Replacements in a nanobody against a Lentilactobacillus senioris reductase

The target was a reductase from Lentilactobacillus senioris, or possibly one domain of it.

Target sequence: MLYQYRKDYEKVTMGLLSLIDSLDNMDLVEQQLNWYVENDDHHLWLYRDPNNNWTGLVGTEERQGQLLIHQIICTPGEHKQNTYNQMLNELNEAYPKLKIVASLANRRICLEWENQLRE

Starting nanobody, numbered sequentially along the chain: QVQLQESGGGLVQAGGSLRLSCAGSGRTSSIDIVAWFRQAPGKEREFVSSIKLDDGSTVYRDSVKGRFTIARDNAANAVYLQMNSLKPEDTAVYYCAAEDFREFKEYWGQGTQVTVSS

Predicted structure:
């Protein structure tokens, strides 16, 4: 289940952001968090699995009728695409008037999600 | 702030090879992914291949797997696309694209023409 970022989630959010290889120090992690928090069109979501563990993060930007997926990550494990699909399903339901659009980095994940929607 | 320049396009017979290069200039230190796209006349731009610069992982469009190879050249601040066993359907303008990880800005090159004659 997705939860919108709140200040009291800061520690776990920075932990999840640190899973992103290009954010290889805490200054970069903090800058990335600030990028999401300092603009109302930027959104950060945390994913809580059925065991109540924080296992995922998705970062988005709202642009001109689109919801652009800048980051989508989950903790190491099996069947990561199933977790990505769940997060994207919940975003799609939360923003029914916005079209989900992939960044360069997340194109494959989003394409597989779109294919799953066709069943 | 980042400029991308493609090179290496041209005319080649079916079954031939070409090597495209994407050279970056400007503030490239925050670029973490480079991708190749292509656009044939009257068609939408389509993904070809990508490489993540942090871990070297690659993705390929299914129709080019085993024929095309994307790789980085850190010394030249460049990414190249080796295209082997070219087919007439590979004919397109090929574009290099990059994304920065700080602000998620996308940068695009001007494109290079690849023409595969039958």
């Amino acid at each position: 289940m997705l939860y919108q970022y709140r200040k009291d989630y800061e520690k776990v959010t920075m932990g999840l952001l640190s899973l992103i290889d290009s954010l290889d120090n805490m200054d970069l992690v903090e800058q990335q968090l600030n990028w999401y928090v300092e603009n109302d069109d930027h959104h950060l979501w945390l994913y809580r699995d059925p065991n109540n563990n924080w296992t995922g993060l998705v970062g988005t930007e709202e642009r001109q009728g689109q919801l652009l997926i800048h980051q989508i990550i989950c903790t190491p494990g099996e069947h990561k695409q199933n977790t990505y699909n769940q997060m994207l399903n919940e975003l799609n339901e939360a923003y029914p008037k916005l079209k989900i659009v992939a960044s360069l980095a997340n194109r494959r994940i989003c394409l597989e999600w779109e294919n799953q929607l066709r069943e | 702030q980042v400029q991308l320049q493609e090179s290496g396009g041209g005319l080649v017979q079916a079954g031939g090879s070409l090597r495209l290069s994407c050279a970056g200039s400007g503030r490239t230190s925050s670029i973490d992914i480079v991708a190749w796209f292509r656009q044939a006349p009257g068609k939408e731009r389509e993904f070809v291949s990508s490489i993540k610069l942090d871990d070297g992982s690659t993705v390929y469009r299914d129709s080019v797997k085993g024929r095309f190879t994307i790789a980085r050249d850190n010394a030249a601040n460049a990414v190249y696309l080796q295209m082997n066993s070219l087919k007439p359907e590979d004919t397109a303008v090929y574009y290099c694209a990059a994304e920065d990880f700080r602000e998620f800005k996308e940068y695009w090159g001007q494109g290079t023409q690849v023409t595969v004659s039958s």

All complexes were modeled, and all binding outcomes are predictions drawn from those models, not measurements.

1. The first mutant was Ala97Lys + Phe104Ser, in the binder's CDR3. Ala97 had grazed target Leu104, while Phe104 had rested against target Gln32, Trp35, His70 and Gln71. In this variant, the predicted interaction was greatly weakened. No reliable placement emerged, perhaps because serine could not cover the surface the ring had occupied. The starting design remained the running best.

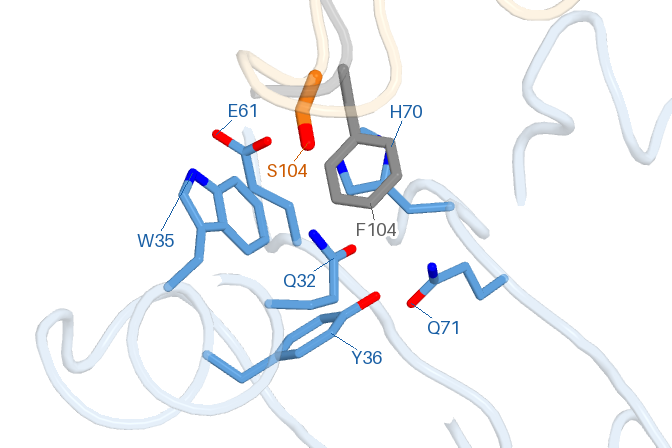
Phe104Ser overlaid on the earlier pose near target Gln32, Trp35, His70 and Gln71, with the old side chain gray, the new one orange and target residues blue. Here and below, any dashes link polar atoms that lie close in one sampled model; the discussion ignores those that don't recur across predictions.

2. Phe101Leu + Glu103Trp also altered CDR3. Phe101 had lain against target Ser22, Leu23 and Leu28, its backbone hydrogen-bonded to Gln32; Glu103 had brushed target Trp35. It would seem that the pair left predicted affinity far lower. The binding mode was uncertain, so neither replacement could be singled out.

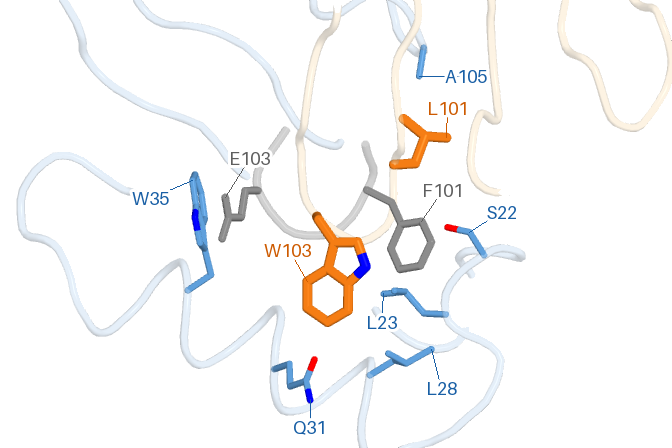
Phe101Leu + Glu103Trp with target Ser22, Leu23, Leu28 and Trp35.

3. Arg102Ile + Glu103Ile replaced a hydrogen-bond partner of target Gln31 and its neighbor beside target Trp35. After these replacements, the binder was expected to bind about as before. Ile102 skimmed the target helix bearing Gln31, and Ile103 made no lasting contact. Binder Glu99 gained a hydrogen bond to the target Leu104 backbone, while binder Lys65 approached the like-charged target Arg108. Neither original side chain appeared essential, but the running best was unchanged.

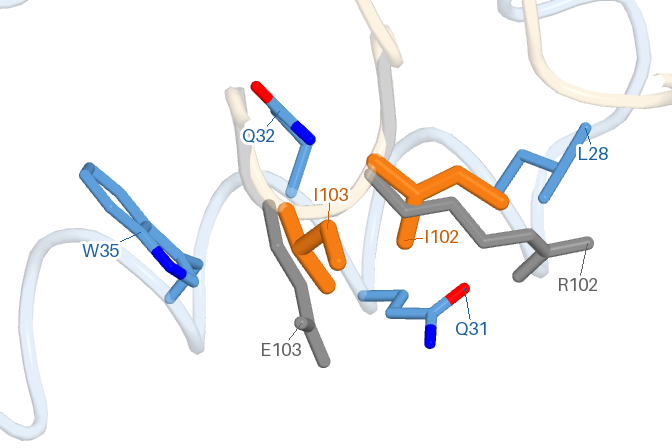
Arg102Ile + Glu103Ile with target Leu28, Gln31, Gln32 and Trp35.

4. Asp55Lys + Phe101Thr changed a CDR2 acid close to target Asp21 and the ring against target Leu23 and Leu28. Here the modeled interaction was weakened. Lys55 formed a salt bridge with Asp21, but Thr101 made only glancing contacts, and binder Arg102 lost its bond to target Gln31. The lost hydrophobic contact probably outweighed the better charge pairing.

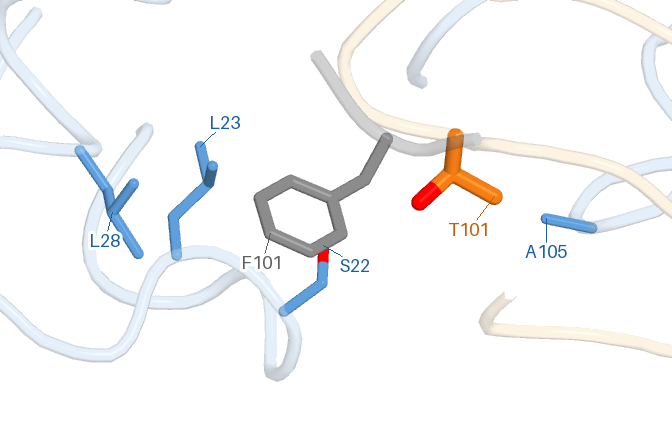
Phe101Thr with target Ser22, Leu23, Leu28 and Ala105.

5. Ala97Gly + Glu103Leu involved residues only lightly touching target Leu104 and Trp35, respectively. Predicted affinity seemed far lower, with no dependable pose. Such marginal contacts did not explain the loss, though glycine may have loosened the base of CDR3.

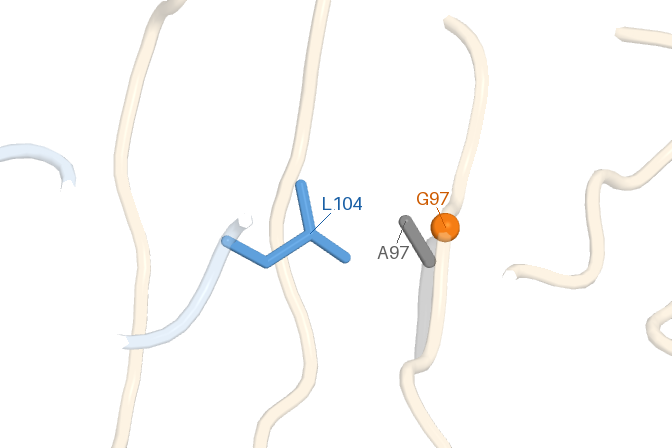
Ala97Gly with target Leu104.

6. Lys52Gln + Phe101Tyr changed a CDR2 residue grazing target Ala105 and the ring against target Ser22, Leu23 and Leu28. Afterward, the binder was expected to bind much more loosely. Its position was unresolved; a hydroxyl may have been unwelcome beside the leucines.

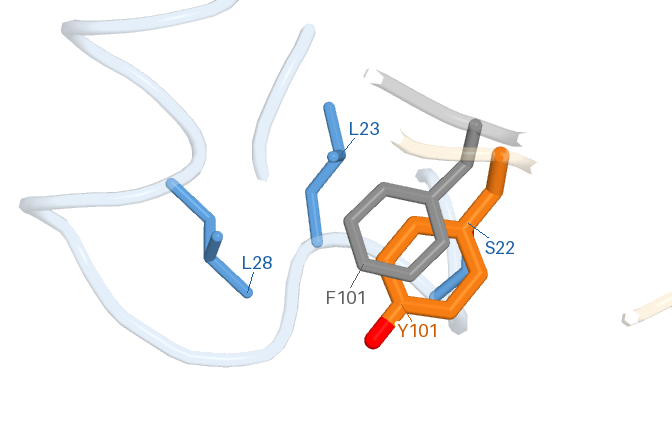
Phe101Tyr with target Ser22, Leu23 and Leu28.

7. Ile33Phe + Asp55Arg replaced the CDR1 residue against target Leu104 and Ala105 and the acid near target Asp21. In this variant, the predicted interaction was strengthened. Phe33 kept the same partners, and Arg55 lay against Asp21 in a salt bridge. Binder Glu99 gained a hydrogen bond to the target Leu104 backbone, and binder Glu106 reached the same leucine. A broader hydrophobic face and relief of repulsion could both have contributed. This mutant became the running best.

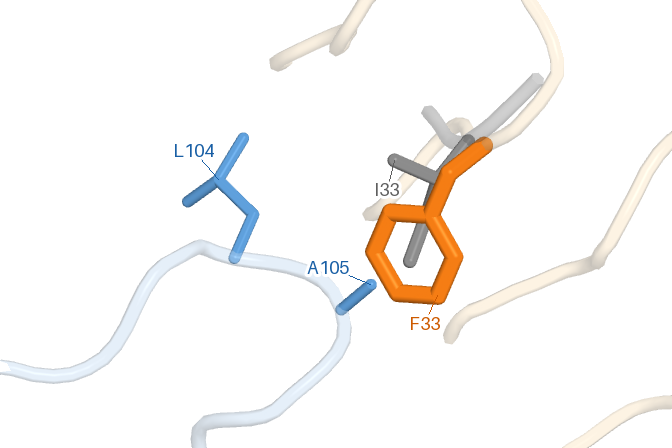
Ile33Phe with target Leu104 and Ala105.

8. Arg55Thr + Phe104Val replaced the salt-bridge partner of target Asp21 and the ring at target Trp35, which now also reached Tyr36. The pair appeared to leave computed affinity far below that of the running best. No trustworthy complex resulted; threonine offered no charge, and valine was probably too short.

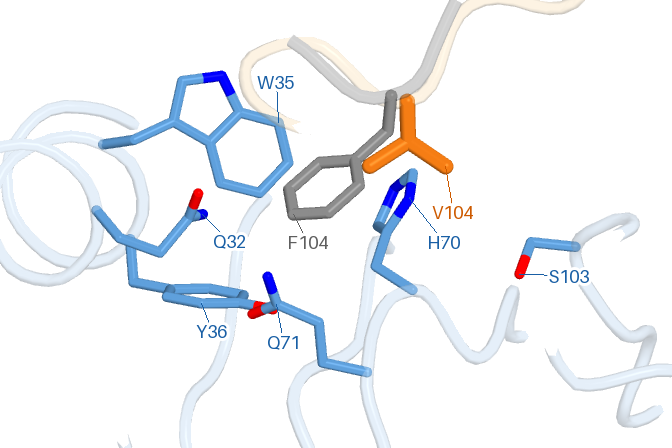
Phe104Val with target Gln32, Trp35, Tyr36, His70 and Gln71.

9. Phe33Trp + Glu103Tyr changed the ring on target Leu104 and Ala105 and the acid brushing target Trp35. After this, looser binding was predicted. Both new residues kept those partners, but despite gains elsewhere, binder Asp32 lost its hydrogen bond to target Ser22, and framework Phe37 lost contact with target Arg107. The larger indole may have shifted the binder.

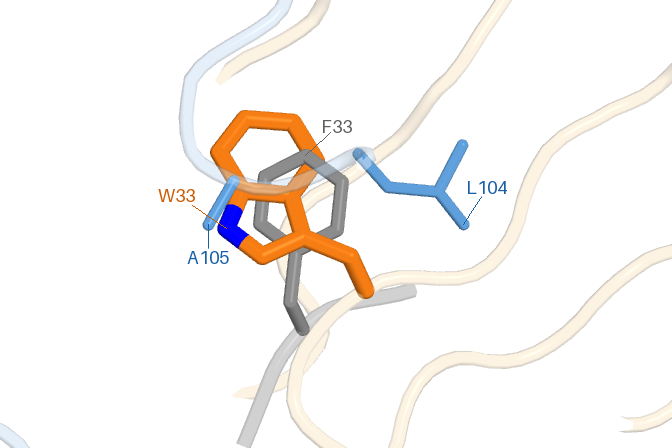
Phe33Trp with target Leu104 and Ala105.

10. Ala97Gly + Arg102Asn altered the residue grazing target Leu104 and the one bonded to target Gln31. The modeled interaction was greatly weakened, and no clear pose was found. Since position 102 had tolerated isoleucine, suspicion fell on the glycine shared with mutant 5, although it was never tested alone.

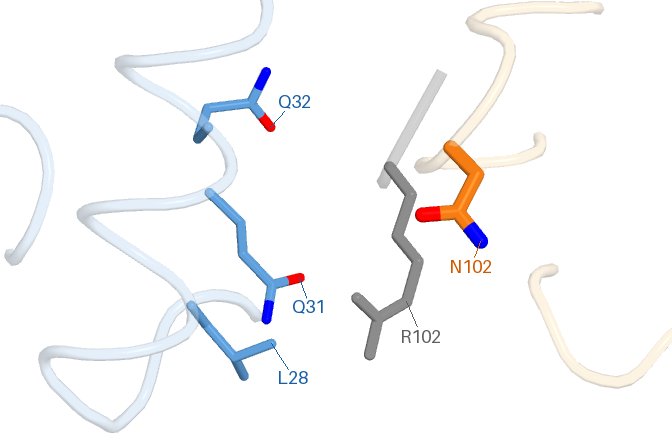
Arg102Asn with target Leu28, Gln31 and Gln32.

11. Asp54Tyr + Arg55Gly changed adjacent CDR2 residues, an acid pressed against target Asp21 and the arginine salt-bridged to it. It would seem that the pair left predicted affinity higher. Tyr54 covered target Asp21 and Ser22, while Gly55 scarcely reached Asp21. The salt bridge was thus dispensable here, probably because a neutral ring had replaced the remaining repulsive charge. This mutant became the running best.

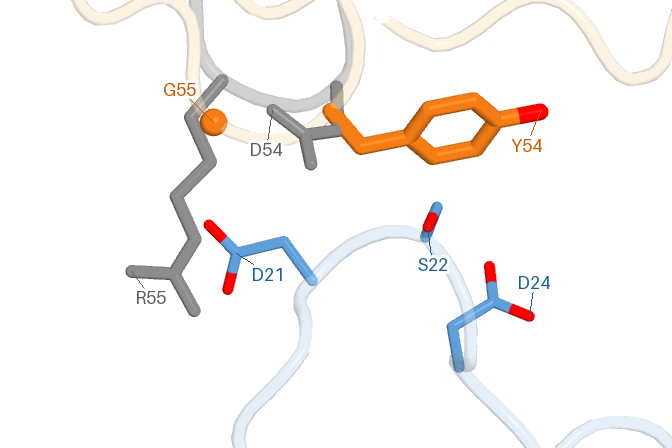
Asp54Tyr + Arg55Gly with target Asp21, Ser22 and Asp24.

12. Phe33Asp + Phe104Val replaced the rings on target Leu104 and Ala105 and on the target Trp35 patch. Afterward, far looser binding was expected. The binder found no convincing position, plausibly because a carboxylate faced hydrophobic surface while valine underfilled the other site.

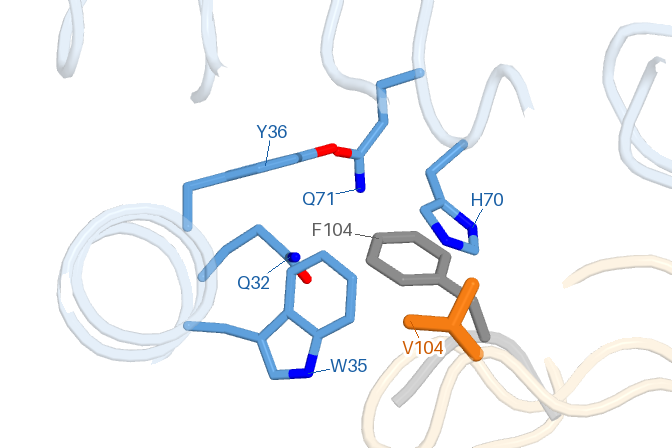
Phe104Val with target Gln32, Trp35, Tyr36, His70 and Gln71.

13. In Glu99Lys + Glu103Ile, the first acid had touched target Leu104 and hydrogen-bonded to its backbone, and the second had brushed target Trp35. The predicted interaction was greatly weakened, leaving the pose uncertain. Ile103 had been tolerated in mutant 3, so the likelier cause was lysine, which cannot accept a hydrogen bond as a carboxylate does.

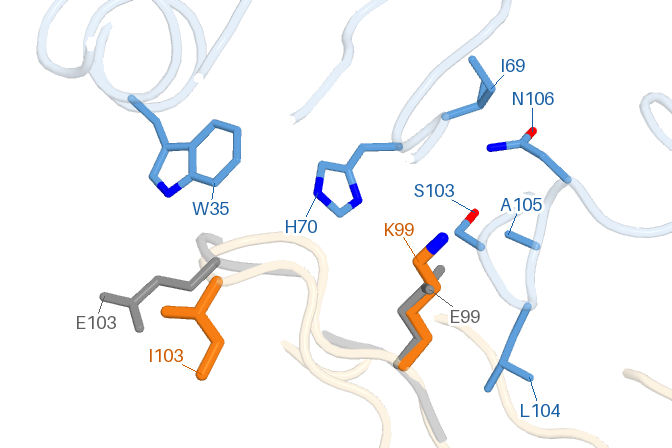
Glu99Lys + Glu103Ile overlaid on the earlier pose near target Trp35, Ser103, Leu104 and Ala105.

14. Phe104Ser + Glu106Leu changed the ring at target Trp35 and a CDR3 acid against target Leu104. Computed affinity seemed far lower, and no reliable arrangement emerged. As in mutant 1, a small polar residue probably left the Trp35 patch uncovered; the leucine's effect could not be separated.

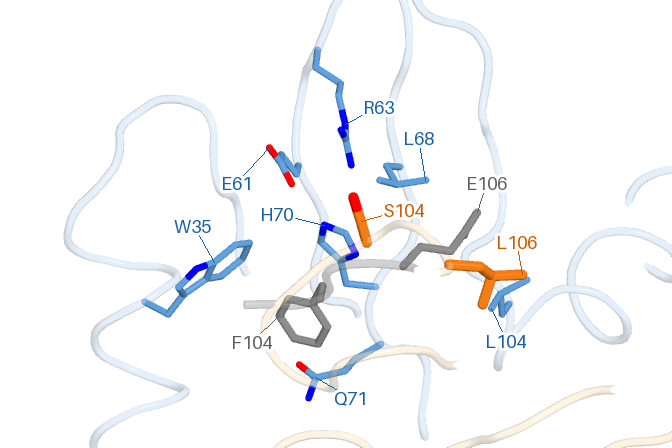
Phe104Ser + Glu106Leu overlaid on the earlier pose near target Trp35, His70, Gln71 and Leu104.

15. Val59Asp + Phe104Leu replaced a CDR2 residue just touching target Arg108 and the ring at target Trp35. After these replacements, the binder was predicted to bind much as before. Asp59 formed a salt bridge with Arg108, while Leu104 of the binder held target Gln32, Trp35 and His70 but not Tyr36 or Gln71. Either leucine sufficed or the bridge made up the difference. The running best was retained.

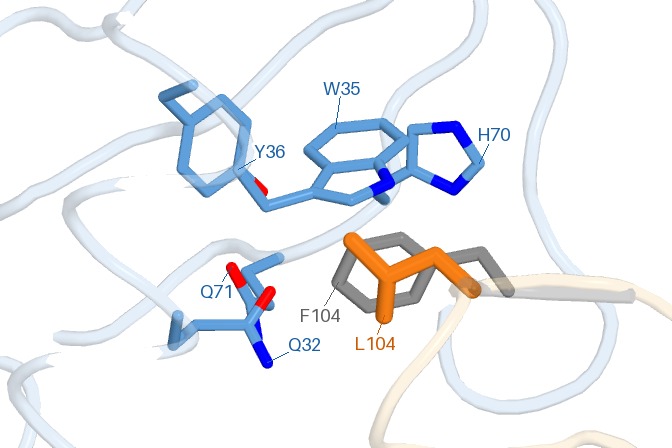
Phe104Leu with target Gln32, Trp35, Tyr36, His70 and Gln71.

16. Tyr54Phe + Phe101Tyr changed the rings on target Asp21 and Ser22 and on target Ser22, Leu23 and Leu28. In this variant, the modeled interaction was weakened. Phe54 kept its partners, whereas Tyr101 lost Leu28, suggesting that the added hydroxyl suited the leucine patch poorly.

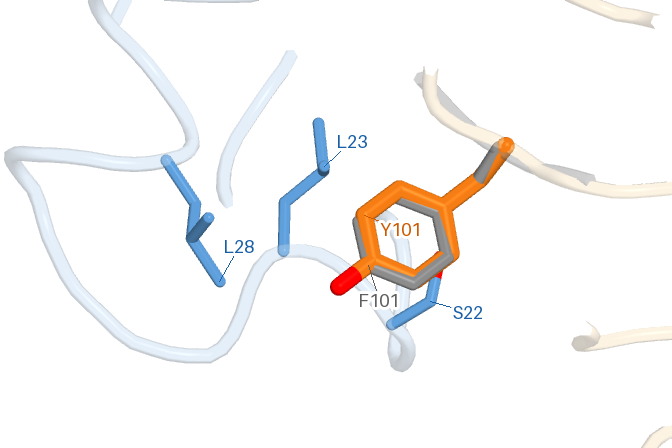
Phe101Tyr with target Ser22, Leu23 and Leu28.

17. Phe33Trp + Gly55His altered the ring on target Leu104 and Ala105 and the glycine beside target Asp21. The pair appeared to leave predicted affinity far lower. Trp33 kept its partners and His55 met Asp21, while binder Trp108 gained, and Glu99 lost, close packing with target Leu104. These modest shifts did not explain so large a loss.

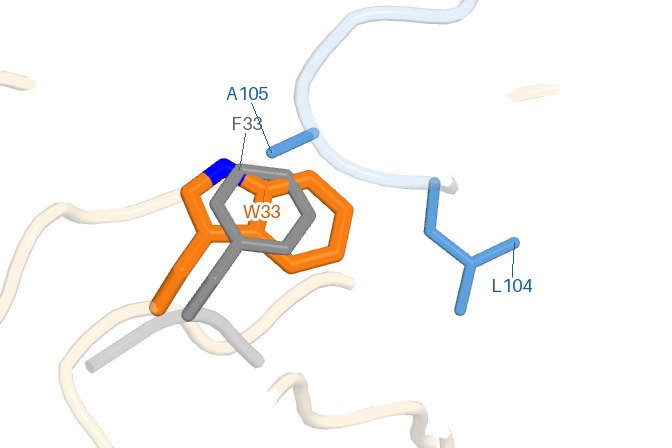
Phe33Trp with target Leu104 and Ala105.

18. Glu99Asp + Phe101Ile changed the acid bonded to the target Leu104 backbone and the ring spanning target Ser22, Leu23 and Leu28. Afterward, the binder was expected to bind more loosely. Asp99 bonded to the backbone of both Leu104 and Ala105, but Ile101 lost Ser22 and Leu28, and binder Arg102 released target Gln31. The extra hydrogen bond apparently could not repay these losses.

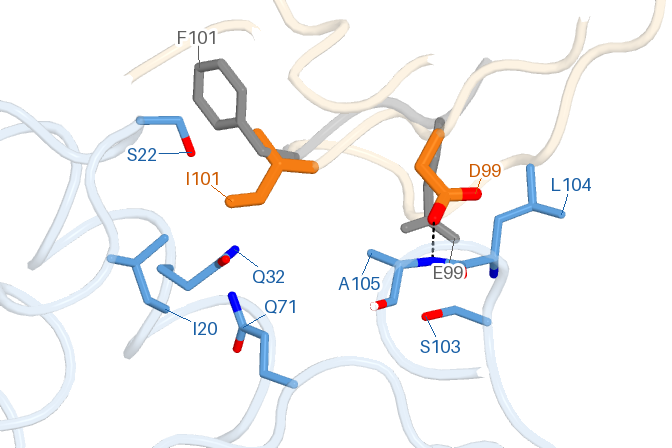
Glu99Asp + Phe101Ile with target Ser22, Gln32, Leu104 and Ala105.

19. Phe33Ala + Phe104Trp replaced the rings on target Leu104 and Ala105 and at target Trp35. The predicted interaction was weakened. Ala33 kept its partners, and Trp104 made hydrogen bonds to target Gln32 and, through its backbone, Arg63, but lost Tyr36. As in mutant 9, binder Asp32 left target Ser22 and Phe37 left target Arg107, hinting that either enlarging or shrinking residue 33 could shift the binder.

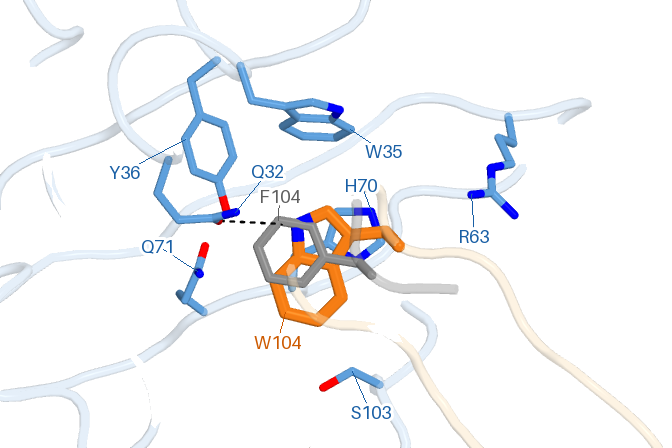
Phe33Ala + Phe104Trp, showing position 104 with target Gln32, Trp35, Arg63, His70 and Gln71.

The best design overall was mutant 11, which differed from the start by Ile33Phe + Asp54Tyr + Asp55Gly. It was predicted to bind far better than the starting nanobody, with moderate confidence in the modeled interface.

Final sequence: QVQLQESGGGLVQAGGSLRLSCAGSGRTSSIDFVAWFRQAPGKEREFVSSIKLYGGSTVYRDSVKGRFTIARDNAANAVYLQMNSLKPEDTAVYYCAAEDFREFKEYWGQGTQVTVSS

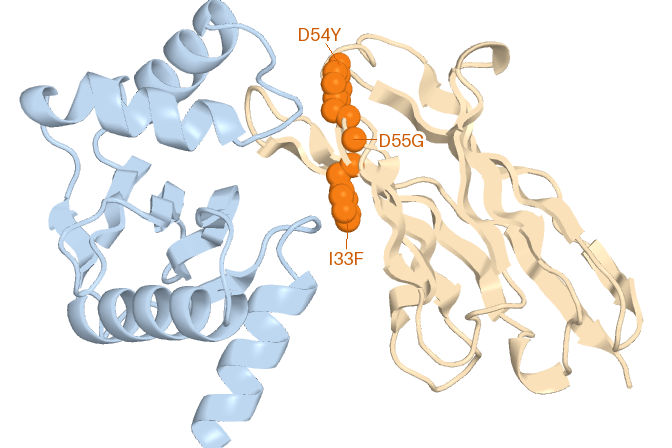
The final complex, with the target pale blue, the binder pale orange and side chains differing from the start as orange spheres.

The predictions favored phenylalanine at three binder positions: 33 on target Leu104 and Ala105, 101 on target Leu23 and Leu28, and 104 on the surface around target Trp35. They also favored an acid at 99 to bond with the target Leu104 backbone, and a neutral aromatic residue at 54, with glycine at 55, beside target Asp21. Binder Asp32 at target Ser22 and Phe37 at target Leu104 and Arg107 supported this arrangement, while positions 102 and 103 tolerated isoleucine.

Because replacements always came in pairs, individual effects remained inferences. With that caution, the predictions argued against acids near target Asp21, lysine at binder position 99, changes to Ala97 or Phe101, and tryptophan, alanine or aspartate at 33. Serine and valine were disfavored at binder position 104, where leucine held level alongside Asp59. Overall, well-sized hydrophobic side chains appeared to matter more than added salt bridges.